Reading a nanobody interface with a nitrite reductase subunit

The target is the small subunit of NADH-dependent nitrite reductase from Mycobacteriaceae. The binder, a nanobody of 121 residues, is placed against a site made of a short helix, several strands and nearby loops. Every structure and binding effect here is a computed prediction, and nothing has been measured.

Target sequence: MTLLNDVKTWTTACRYDFLIPNRGVGVLLPDGAQAALFRLDDGTVHAVGNIDPFSGAAVMSRGIVGDRGGRATVQSPIKKQAFALDDGTCLDDPDHSLPVYETRITPDGEVQLAS

Starting nanobody: QVQLVESGGGLVQAGGSLRLSCAASGFLSNVIAMAWYRQAPGKEREWVAAITIIDGEIRYADSVKGRFTISRDNAKNTVYLQMNSLKPEDTAVYYCNVLKTDPDYFQPRYWGQGTQVTVSA

Modelled complex:
């Protein structure tokens, strides 16, 4: 028997080829959380929380993808803080972070997020 | 396991050309993308070029656009990087990378050992 906290729920967000590299899309998860999903130039996909913790607005999917110190980042379009896409850490203020959602790409071309 | 073997590096004068190869072998189901990265001494590893298997999208870093061309031989799971008009700032160890899925539903990345490219003035 698998405990509930060990079970992943995979939500289909979109087709992989719907994603434009370095442009985010918003994804509403079953529990009501909003994720921001990004496809990067290297083909990887990443998902973080869509709520900018500095403004409280659901805007991270409209953020600017960049690179800082070899880590892929998204910069808030409102407050300009940058968050690492790999672990959600705010590189400008370590007291803040975004939640990170596991992502996968199915063989038939769907992008899915775990929650 | 996936194994990646880069080849084709070497010493070349500025303005010259090299062709890198990356042969992938082992358990190759569910490959999403193949890419080239490079790392110069004392610098962070940086992405150079990628080809996405699912939709065929090809992307390049701005620093190499117009000079480098990525391609692949799907039948042999081999990706190539044609590097033309080489500059001293292209000097680096070049790494091949494969992105795939696995049964644990995450995006594992596999790296080769690298091949040295040195561009002299």
């Amino acid at each position: 028997m698998t405990l509930l906290n060990d079970v992943k729920t995979w939500t289909t967000a979109c087709r992989y080829d719907f994603l434009i590299p370095n442009r985010g899309v918003g994804v509403l998860l079953p529990d009501g959380a909003q994720a921001a999903l990004f496809r990067l130039d290297d083909g990887t996909v990443h998902a973080v929380g869509n709520i900018d913790p500095f403004s409280g607005a659901a805007v991270m999917s409209r953020g600017i993808v960049g690179d800082r110190g070899g880590r892929a980042t998204v910069q808030s379009p409102i407050k300009k803080q940058a968050f690492a896409l790999d672990d959600g850490t705010c590189l400008d203020d370590p007291d803040h972070s975004l939640p990170v959602y596991e992502t996968r790409i199915t063989p038939d071309g769907e992008v899915q997020l775990a929650s | 396991q996936v194994q990646l073997v880069e080849s084709g590096g070497g010493l070349v004068q500025a303005g010259g050309s090299l062709r890198l190869s990356c042969a992938a072998s082992g358990f190759l189901s569910n490959v999403i993308a193949m890419a080239w990265y490079r790392q110069a001494p004392g610098k962070e590893r940086e992405w150079v070029a990628a080809i996405t298997i699912i939709d065929g999208e090809i992307r390049y870093a701005d620093s190499v656009k117009g000079r480098f061309t990525i391609s692949r031989d799907n039948a042999k799971n081999t990706v190539y990087l044609q590097m033309n008009s080489l500059k001293p700032e292209d000097t680096a160890v070049y790494y091949c990378n494969v992105l795939k899925t696995d049964p644990d539903y995450f995006q594992p990345r596999y790296w080769g050992q690298g091949t040295q490219v040195t561009v002299s003035a």

Residues are numbered sequentially along each chain, with no antibody scheme. At the start, the binder's CDR2 lies against target Tyr16, Arg39 and Asp41, its CDR3 reaches from target Asp42 to Trp10, and CDR1 and the framework add further contacts. Each design is compared with the template, the best design so far, and its changes are kept only if it improves on that template.

Q: How does a design with T101L, Y105W and Q107Y, all in CDR3, fare?

A: It scores far below the template. Binder Gln107 hydrogen-bonds to target Thr103 and the Val45 backbone, while binder Tyr105 rests on target Trp10. The enlarged side chains yield no reliable pose, perhaps because tyrosine cannot reproduce the glutamine's bonds.

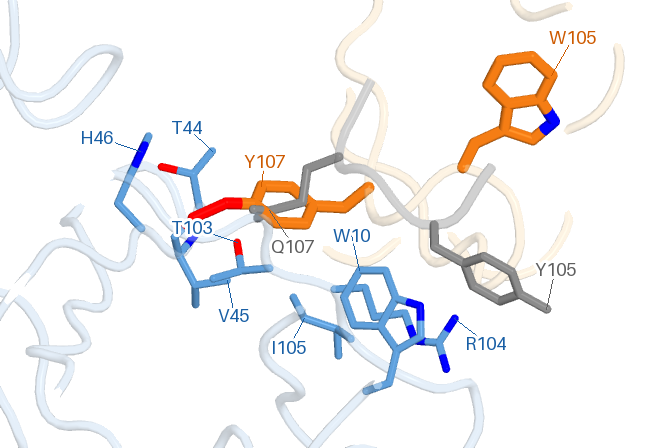
Q107Y and Y105W near target Trp10, Val45 and Thr103, with old side chains gray, new ones orange and target residues blue. Throughout, dashed lines are the polar contacts of just the one model drawn; only those that persist from model to model count as bonds in the text.

Q: What follows from T52D in CDR2 with Y105D and F106H in CDR3?

A: Predicted binding is much weaker, and the complex cannot be modelled confidently. Binder Thr52 and Tyr105 lie against the rings of target Tyr16 and Trp10, where aspartates would probably be costly to shield from water.

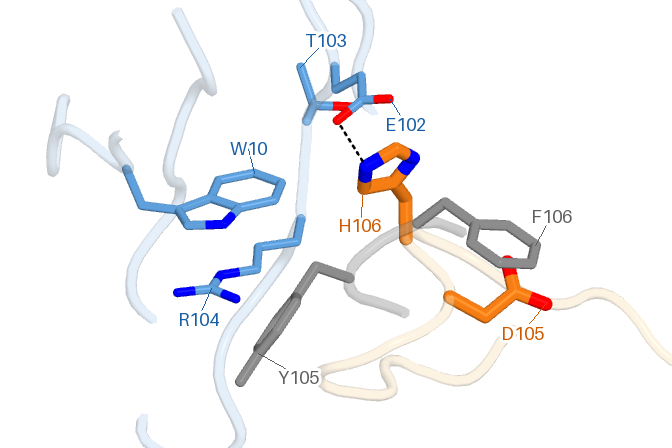
Y105D and F106H beside target Trp10, Thr103 and Arg104.

Q: What is the effect of R59L in CDR2 with Y105W?

A: The predicted effect is strongly negative, leaving the pose uncertain. Binder Arg59 forms a salt bridge with target Asp41, which leucine cannot do, though the larger ring at binder position 105 may also matter.

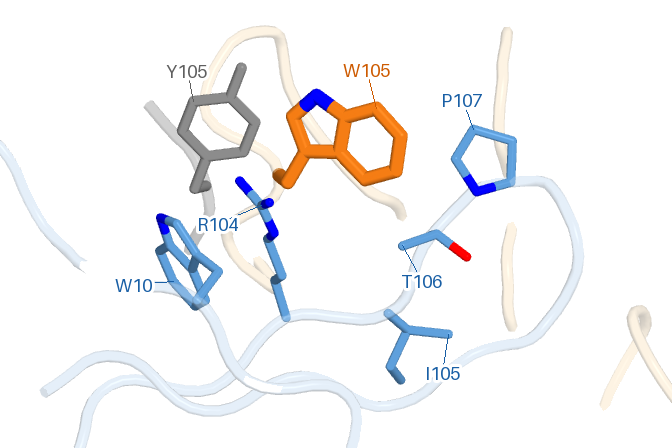
Y105W near target Trp10, Arg104 and Ile105.

Q: How do T52L, T101V and D104S compare with the template?

A: This design underperforms badly in silico, with no dependable pose. Only binder Thr52 has a firm contact to lose, on target Tyr16, so the contacts explain little.

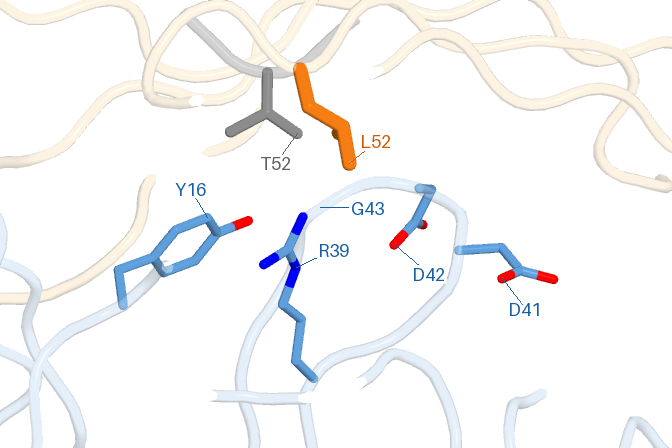
T52L among target Tyr16, Arg39 and Asp42.

Q: What do I32V in CDR1 and I54L in CDR2 do?

A: The pair scores above the template and is carried forward. Binder Val32 keeps target Ile105 and adds Tyr16, binder Leu54 stays on that tyrosine, and binder Thr101 gains target Pro107. These modest hydrophobic reshapings may fit the ring more snugly.

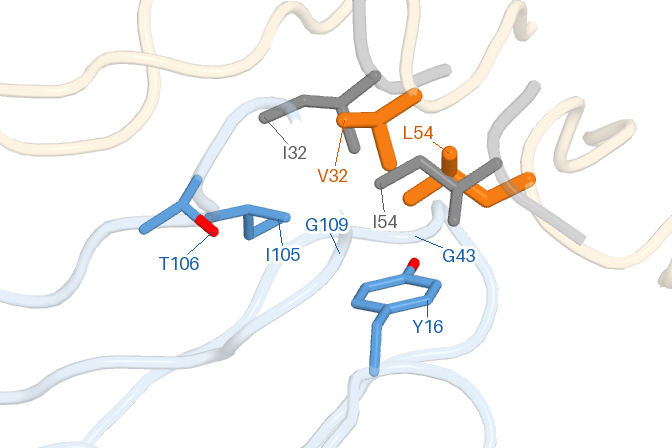
I32V and I54L near target Tyr16 and Ile105.

Q: What happens with D104E and Y105G in CDR3?

A: They are predicted to be highly deleterious together, and no convincing pose emerges. Both original residues only graze the target around Trp10 and Arg104 in this template, so lost contacts hardly account for it.

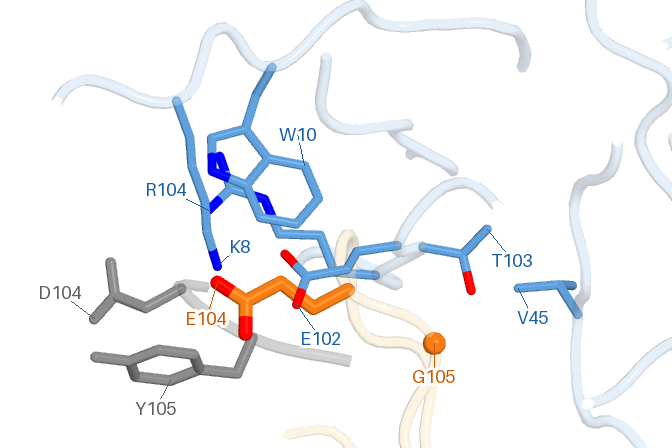
Y105G and D104E, laid onto the template's pose, near target Lys8, Trp10 and Arg104.

Q: And Y105G combined with A33S in CDR1 and T52I in CDR2?

A: Predicted binding is stronger, making this the new template. Binder Ser33 supplies a hydroxyl that bonds to the backbone of target Asp42, although binder Ala50 stops packing on that residue. Binder Ile52 offers target Tyr16 a fully nonpolar surface. Binder Gly105 makes only faint contacts and is evidently tolerated in this company.

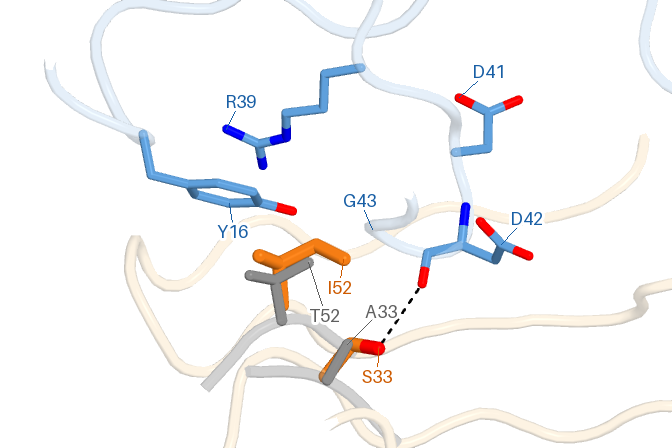
T52I and A33S near target Tyr16, Asp42 and Gly43.

Q: How does CDR2 respond to A50P, L54Y and E57Q?

A: The design scores far below the template and lacks a trustworthy pose. Proline may distort the strand at binder position 50, tyrosine may crowd target Tyr16, and glutamine removes a negative charge near target Arg39.

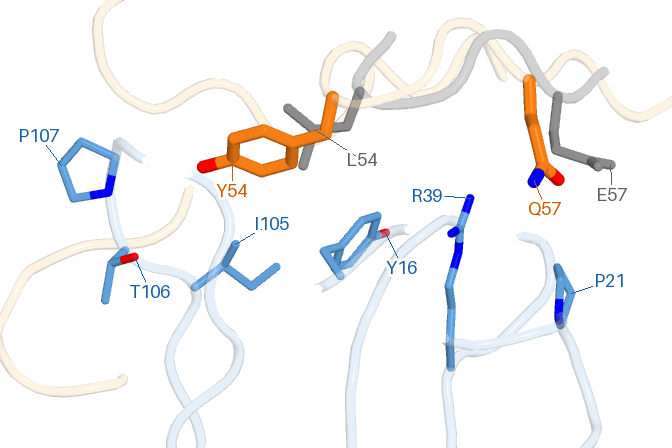
L54Y and E57Q near target Tyr16, Pro21 and Arg39.

Q: What about I53T in CDR2 with D104E and P108K in CDR3?

A: This design greatly outperforms the template in silico and replaces it. Binder Thr53 and Lys108 make no lasting contact, and Glu104 merely brushes target Arg104, so the benefit may come indirectly through loop shape. Binder Glu57 gains a salt bridge with target Arg39, and binder Val32 and Ile52 reach target Gly43 and Asp42, respectively. Some packing is lost, including binder Val32 on target Ile105.

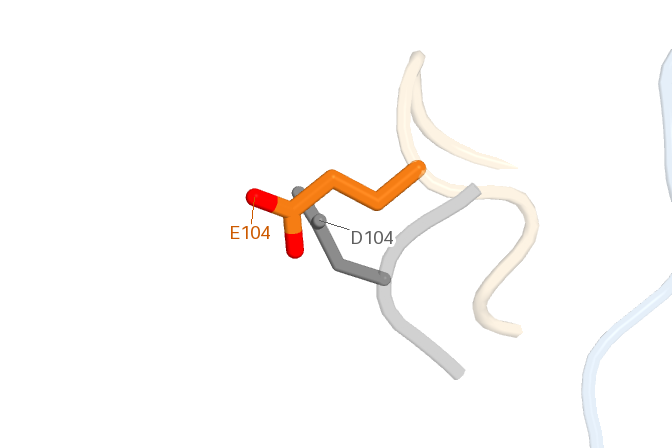
D104E, with no target residue close enough to be drawn.

Q: What comes of S33E, L99W and T101L?

A: The predicted effect is sharply negative, with no credible pose. Glutamate replaces binder Ser33 beside the like-charged target Asp42. Tryptophan may also be too large where binder Leu99 fits against target Gly43 and Thr44.

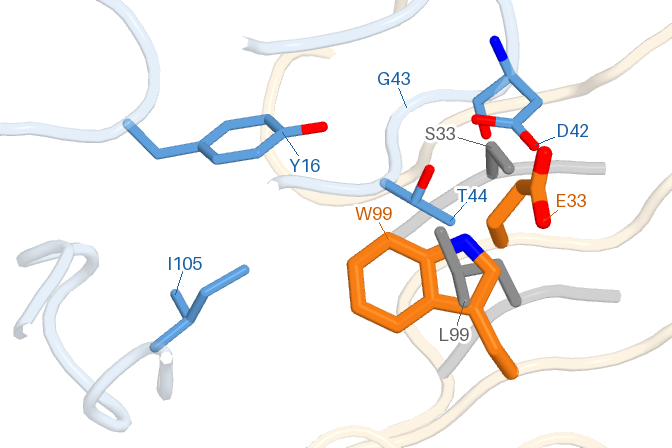
L99W and S33E near target Asp42, Gly43 and Thr44.

Q: How does S33I paired with F106W perform?

A: It underperforms by a wide margin in silico, and the pose shifts. Binder Ile33 packs on target Gly43 and Thr44 but has no hydroxyl for the Asp42 backbone. Binder Phe106 sits on target Trp10 and Arg104, whereas tryptophan only skims target Lys8. New packing elsewhere apparently cannot compensate.

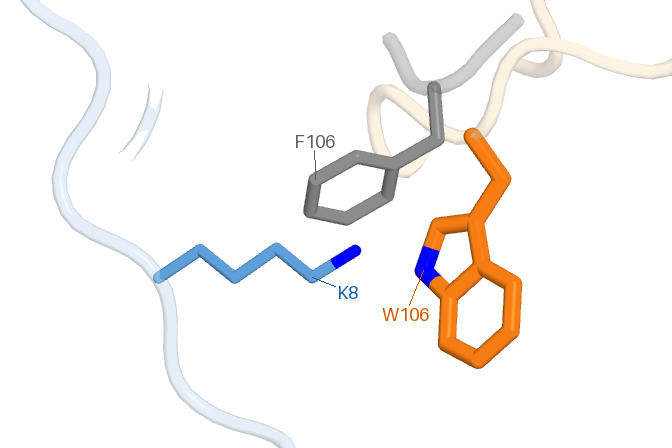
F106W near target Lys8, with the old binder laid onto the new pose.

Q: What do I52Y, E57L and R59L do to CDR2's fit?

A: Predicted binding is far weaker, and the placement becomes unreliable. The leucines remove two salt bridges, binder Glu57 to target Arg39 and binder Arg59 to target Asp41. Tyrosine also adds bulk beside target Tyr16.

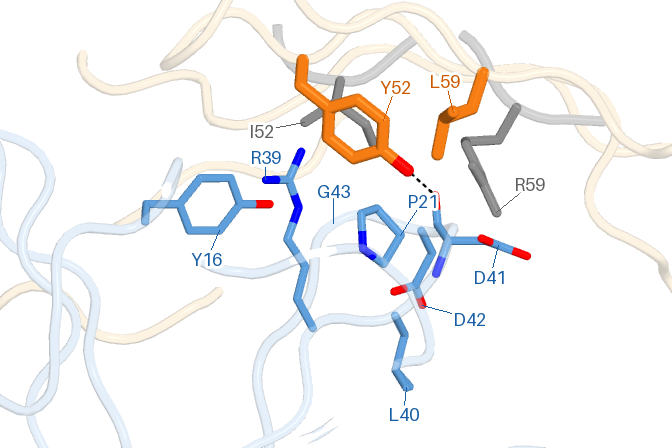
I52Y and R59L near target Tyr16, Arg39 and Asp41.

Q: Where do D55Y in CDR2 and R109G in CDR3 leave the design?

A: They leave it scoring far below the template. Binder Tyr55 packs on target Tyr16 and Asp17 but gives up the salt bridge to Arg39. Losing binder Arg109 removes a salt bridge to target Asp42 and a hydrogen bond to Thr44. The added packing seems a poor exchange for these charge pairs.

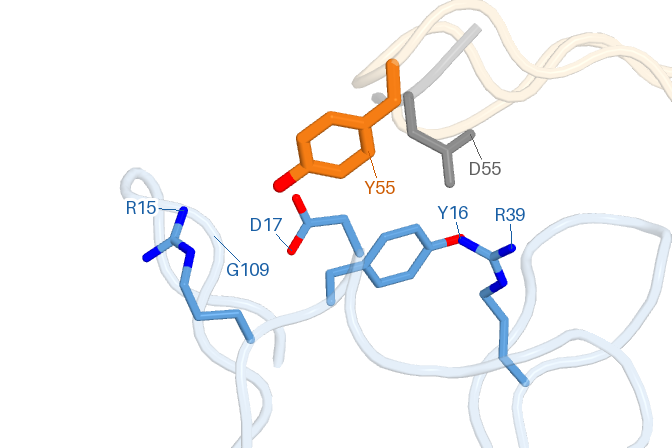
D55Y near target Tyr16, Asp17 and Arg39.

Q: What is the result of E104I, G105F and R109N in CDR3?

A: The combination is predicted to be strongly deleterious. Binder Phe105 retains the template's backbone hydrogen bond to target Ile105 and adds packing on target Arg104, Thr106 and Pro107. However, the short, neutral Asn109 of the binder holds neither target Asp42 nor Thr44, which plausibly outweighs that gain.

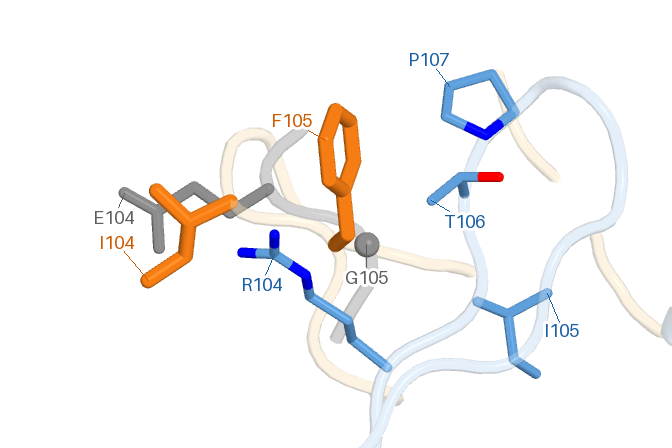
G105F and E104I near target Arg104, Ile105 and Pro107.

Q: How do V32I and I52V compare?

A: Together they are predicted to be neutral, so the template stays. Binder Ile32 trades target Gly43 for Ile105, and binder Val52 lets go of target Asp42. Both still touch target Tyr16, suggesting that either branched side chain can serve there.

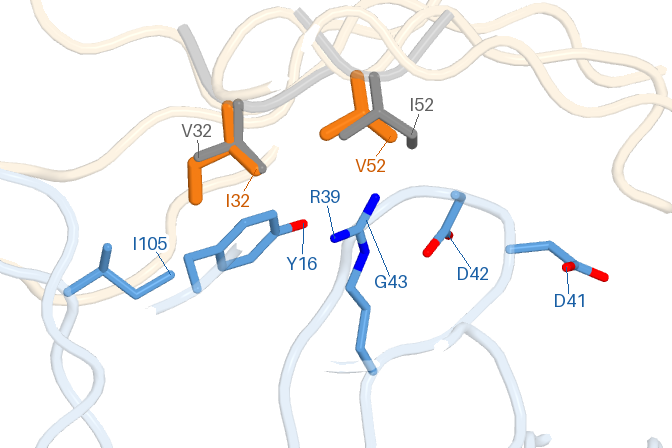
I52V and V32I near target Tyr16, Asp42 and Ile105.

Q: What happens with R59D, L99Y and F106M?

A: The predicted effect is heavily negative. Binder Tyr99 and Met106 preserve their predecessors' contacts, but binder Asp59 puts a negative charge next to target Asp41, turning attraction into likely repulsion. Binder Val32 also loses target Tyr16 and Gly43.

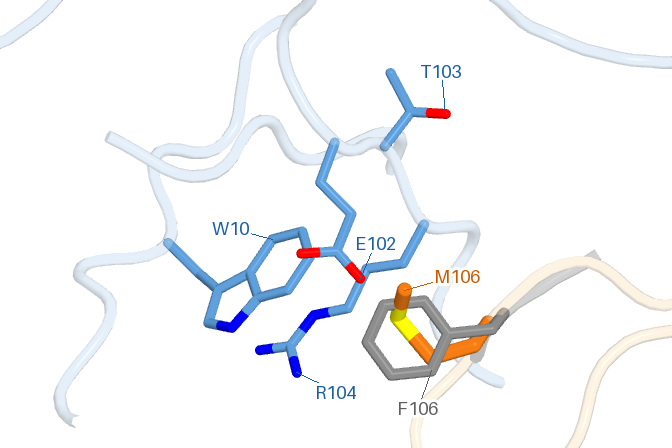
F106M near target Trp10, Glu102 and Arg104.

Q: How does a design with V32F, S33D and D55E fare?

A: It scores far lower than the template, without a settled pose. Phenylalanine may crowd target Tyr16, and aspartate at binder position 33 brings like charge toward target Asp42. Binder Glu55 keeps the charge that pairs with target Arg39, but its extra length cannot be judged separately.

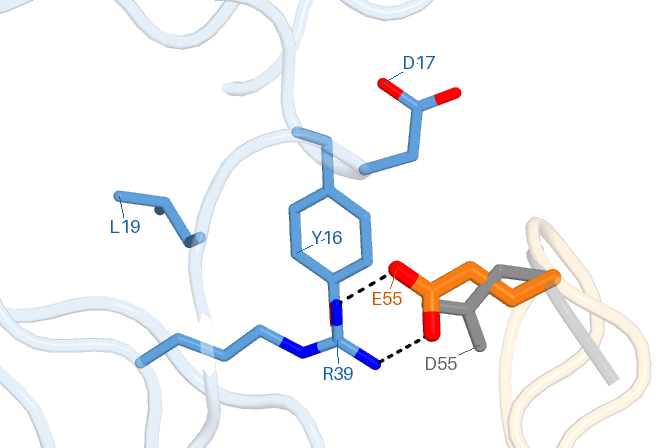
D55E near target Tyr16, Asp17 and Arg39.

Q: What follows from S33V, E57Y and R59L?

A: Predicted binding is much weaker, and no pose is well supported. The new side chains cannot make the hydrogen bond to the target Asp42 backbone or the salt bridges to target Arg39 and Asp41, a likely explanation.

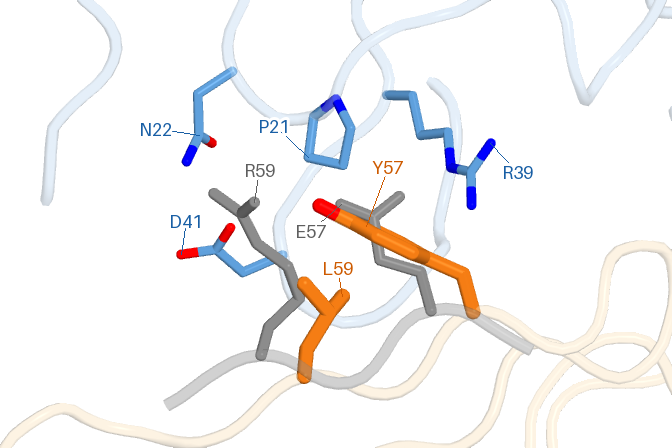
R59L and E57Y near target Pro21, Arg39 and Asp41.

Q: What do R59S, G105I and R109H achieve?

A: The design underperforms severely in silico. Binder Ser59 bonds to the backbone of target Asp41, but the salt bridge is gone, and binder His109 scarcely reaches target Asp42 and Thr44. The binder's new Ile105 also loses the backbone bond to the target's Ile105.

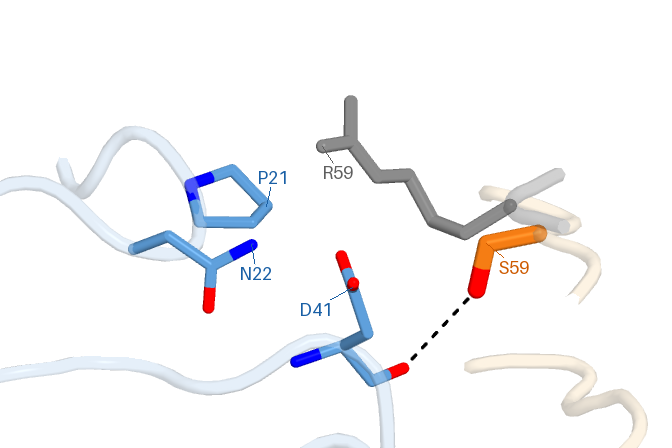
R59S near target Pro21, Asn22 and Asp41.

The best design overall carries I32V, A33S, T52I, I53T, I54L, D104E, Y105G and P108K. It scores far above the starting nanobody, and its interface is modelled with confidence.

Final nanobody: QVQLVESGGGLVQAGGSLRLSCAASGFLSNVVSMAWYRQAPGKEREWVAAIITLDGEIRYADSVKGRFTISRDNAKNTVYLQMNSLKPEDTAVYYCNVLKTDPEGFQKRYWGQGTQVTVSA

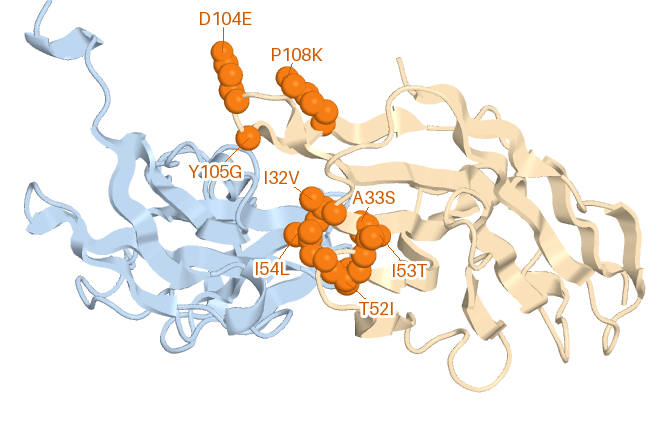
The whole final complex, with the target pale blue, the binder pale orange and side chains that differ from the start as orange spheres.

Because the changes come in groups, what this target wants is inferred from patterns. The predictions favor matched charges: binder Arg59 and Arg109 for target Asp41 and Asp42, and binder Asp55 and Glu57 for target Arg39. They favor a small hydroxyl, binder Ser33, against the target Asp42 backbone, and aliphatic side chains at binder positions 32, 52 and 54 around target Tyr16.

In CDR3, the preferred model has binder Leu99 on target Gly43 and Thr44, binder Phe106 on target Trp10 and Arg104, and binder Gln107 bonded to target Val45 and Thr103. Binder Gly105 meets target Ile105 through backbone alone. From the framework, Tyr37, Trp47 and Glu44 engage target Asp42, Asp41 and the Gly69–Gly70 loop, respectively.

The predictions disfavor trading salt bridges for packing, placing acids beside target Asp41 or Asp42, and putting aromatic bulk at binder positions 32, 52, 54 or 99.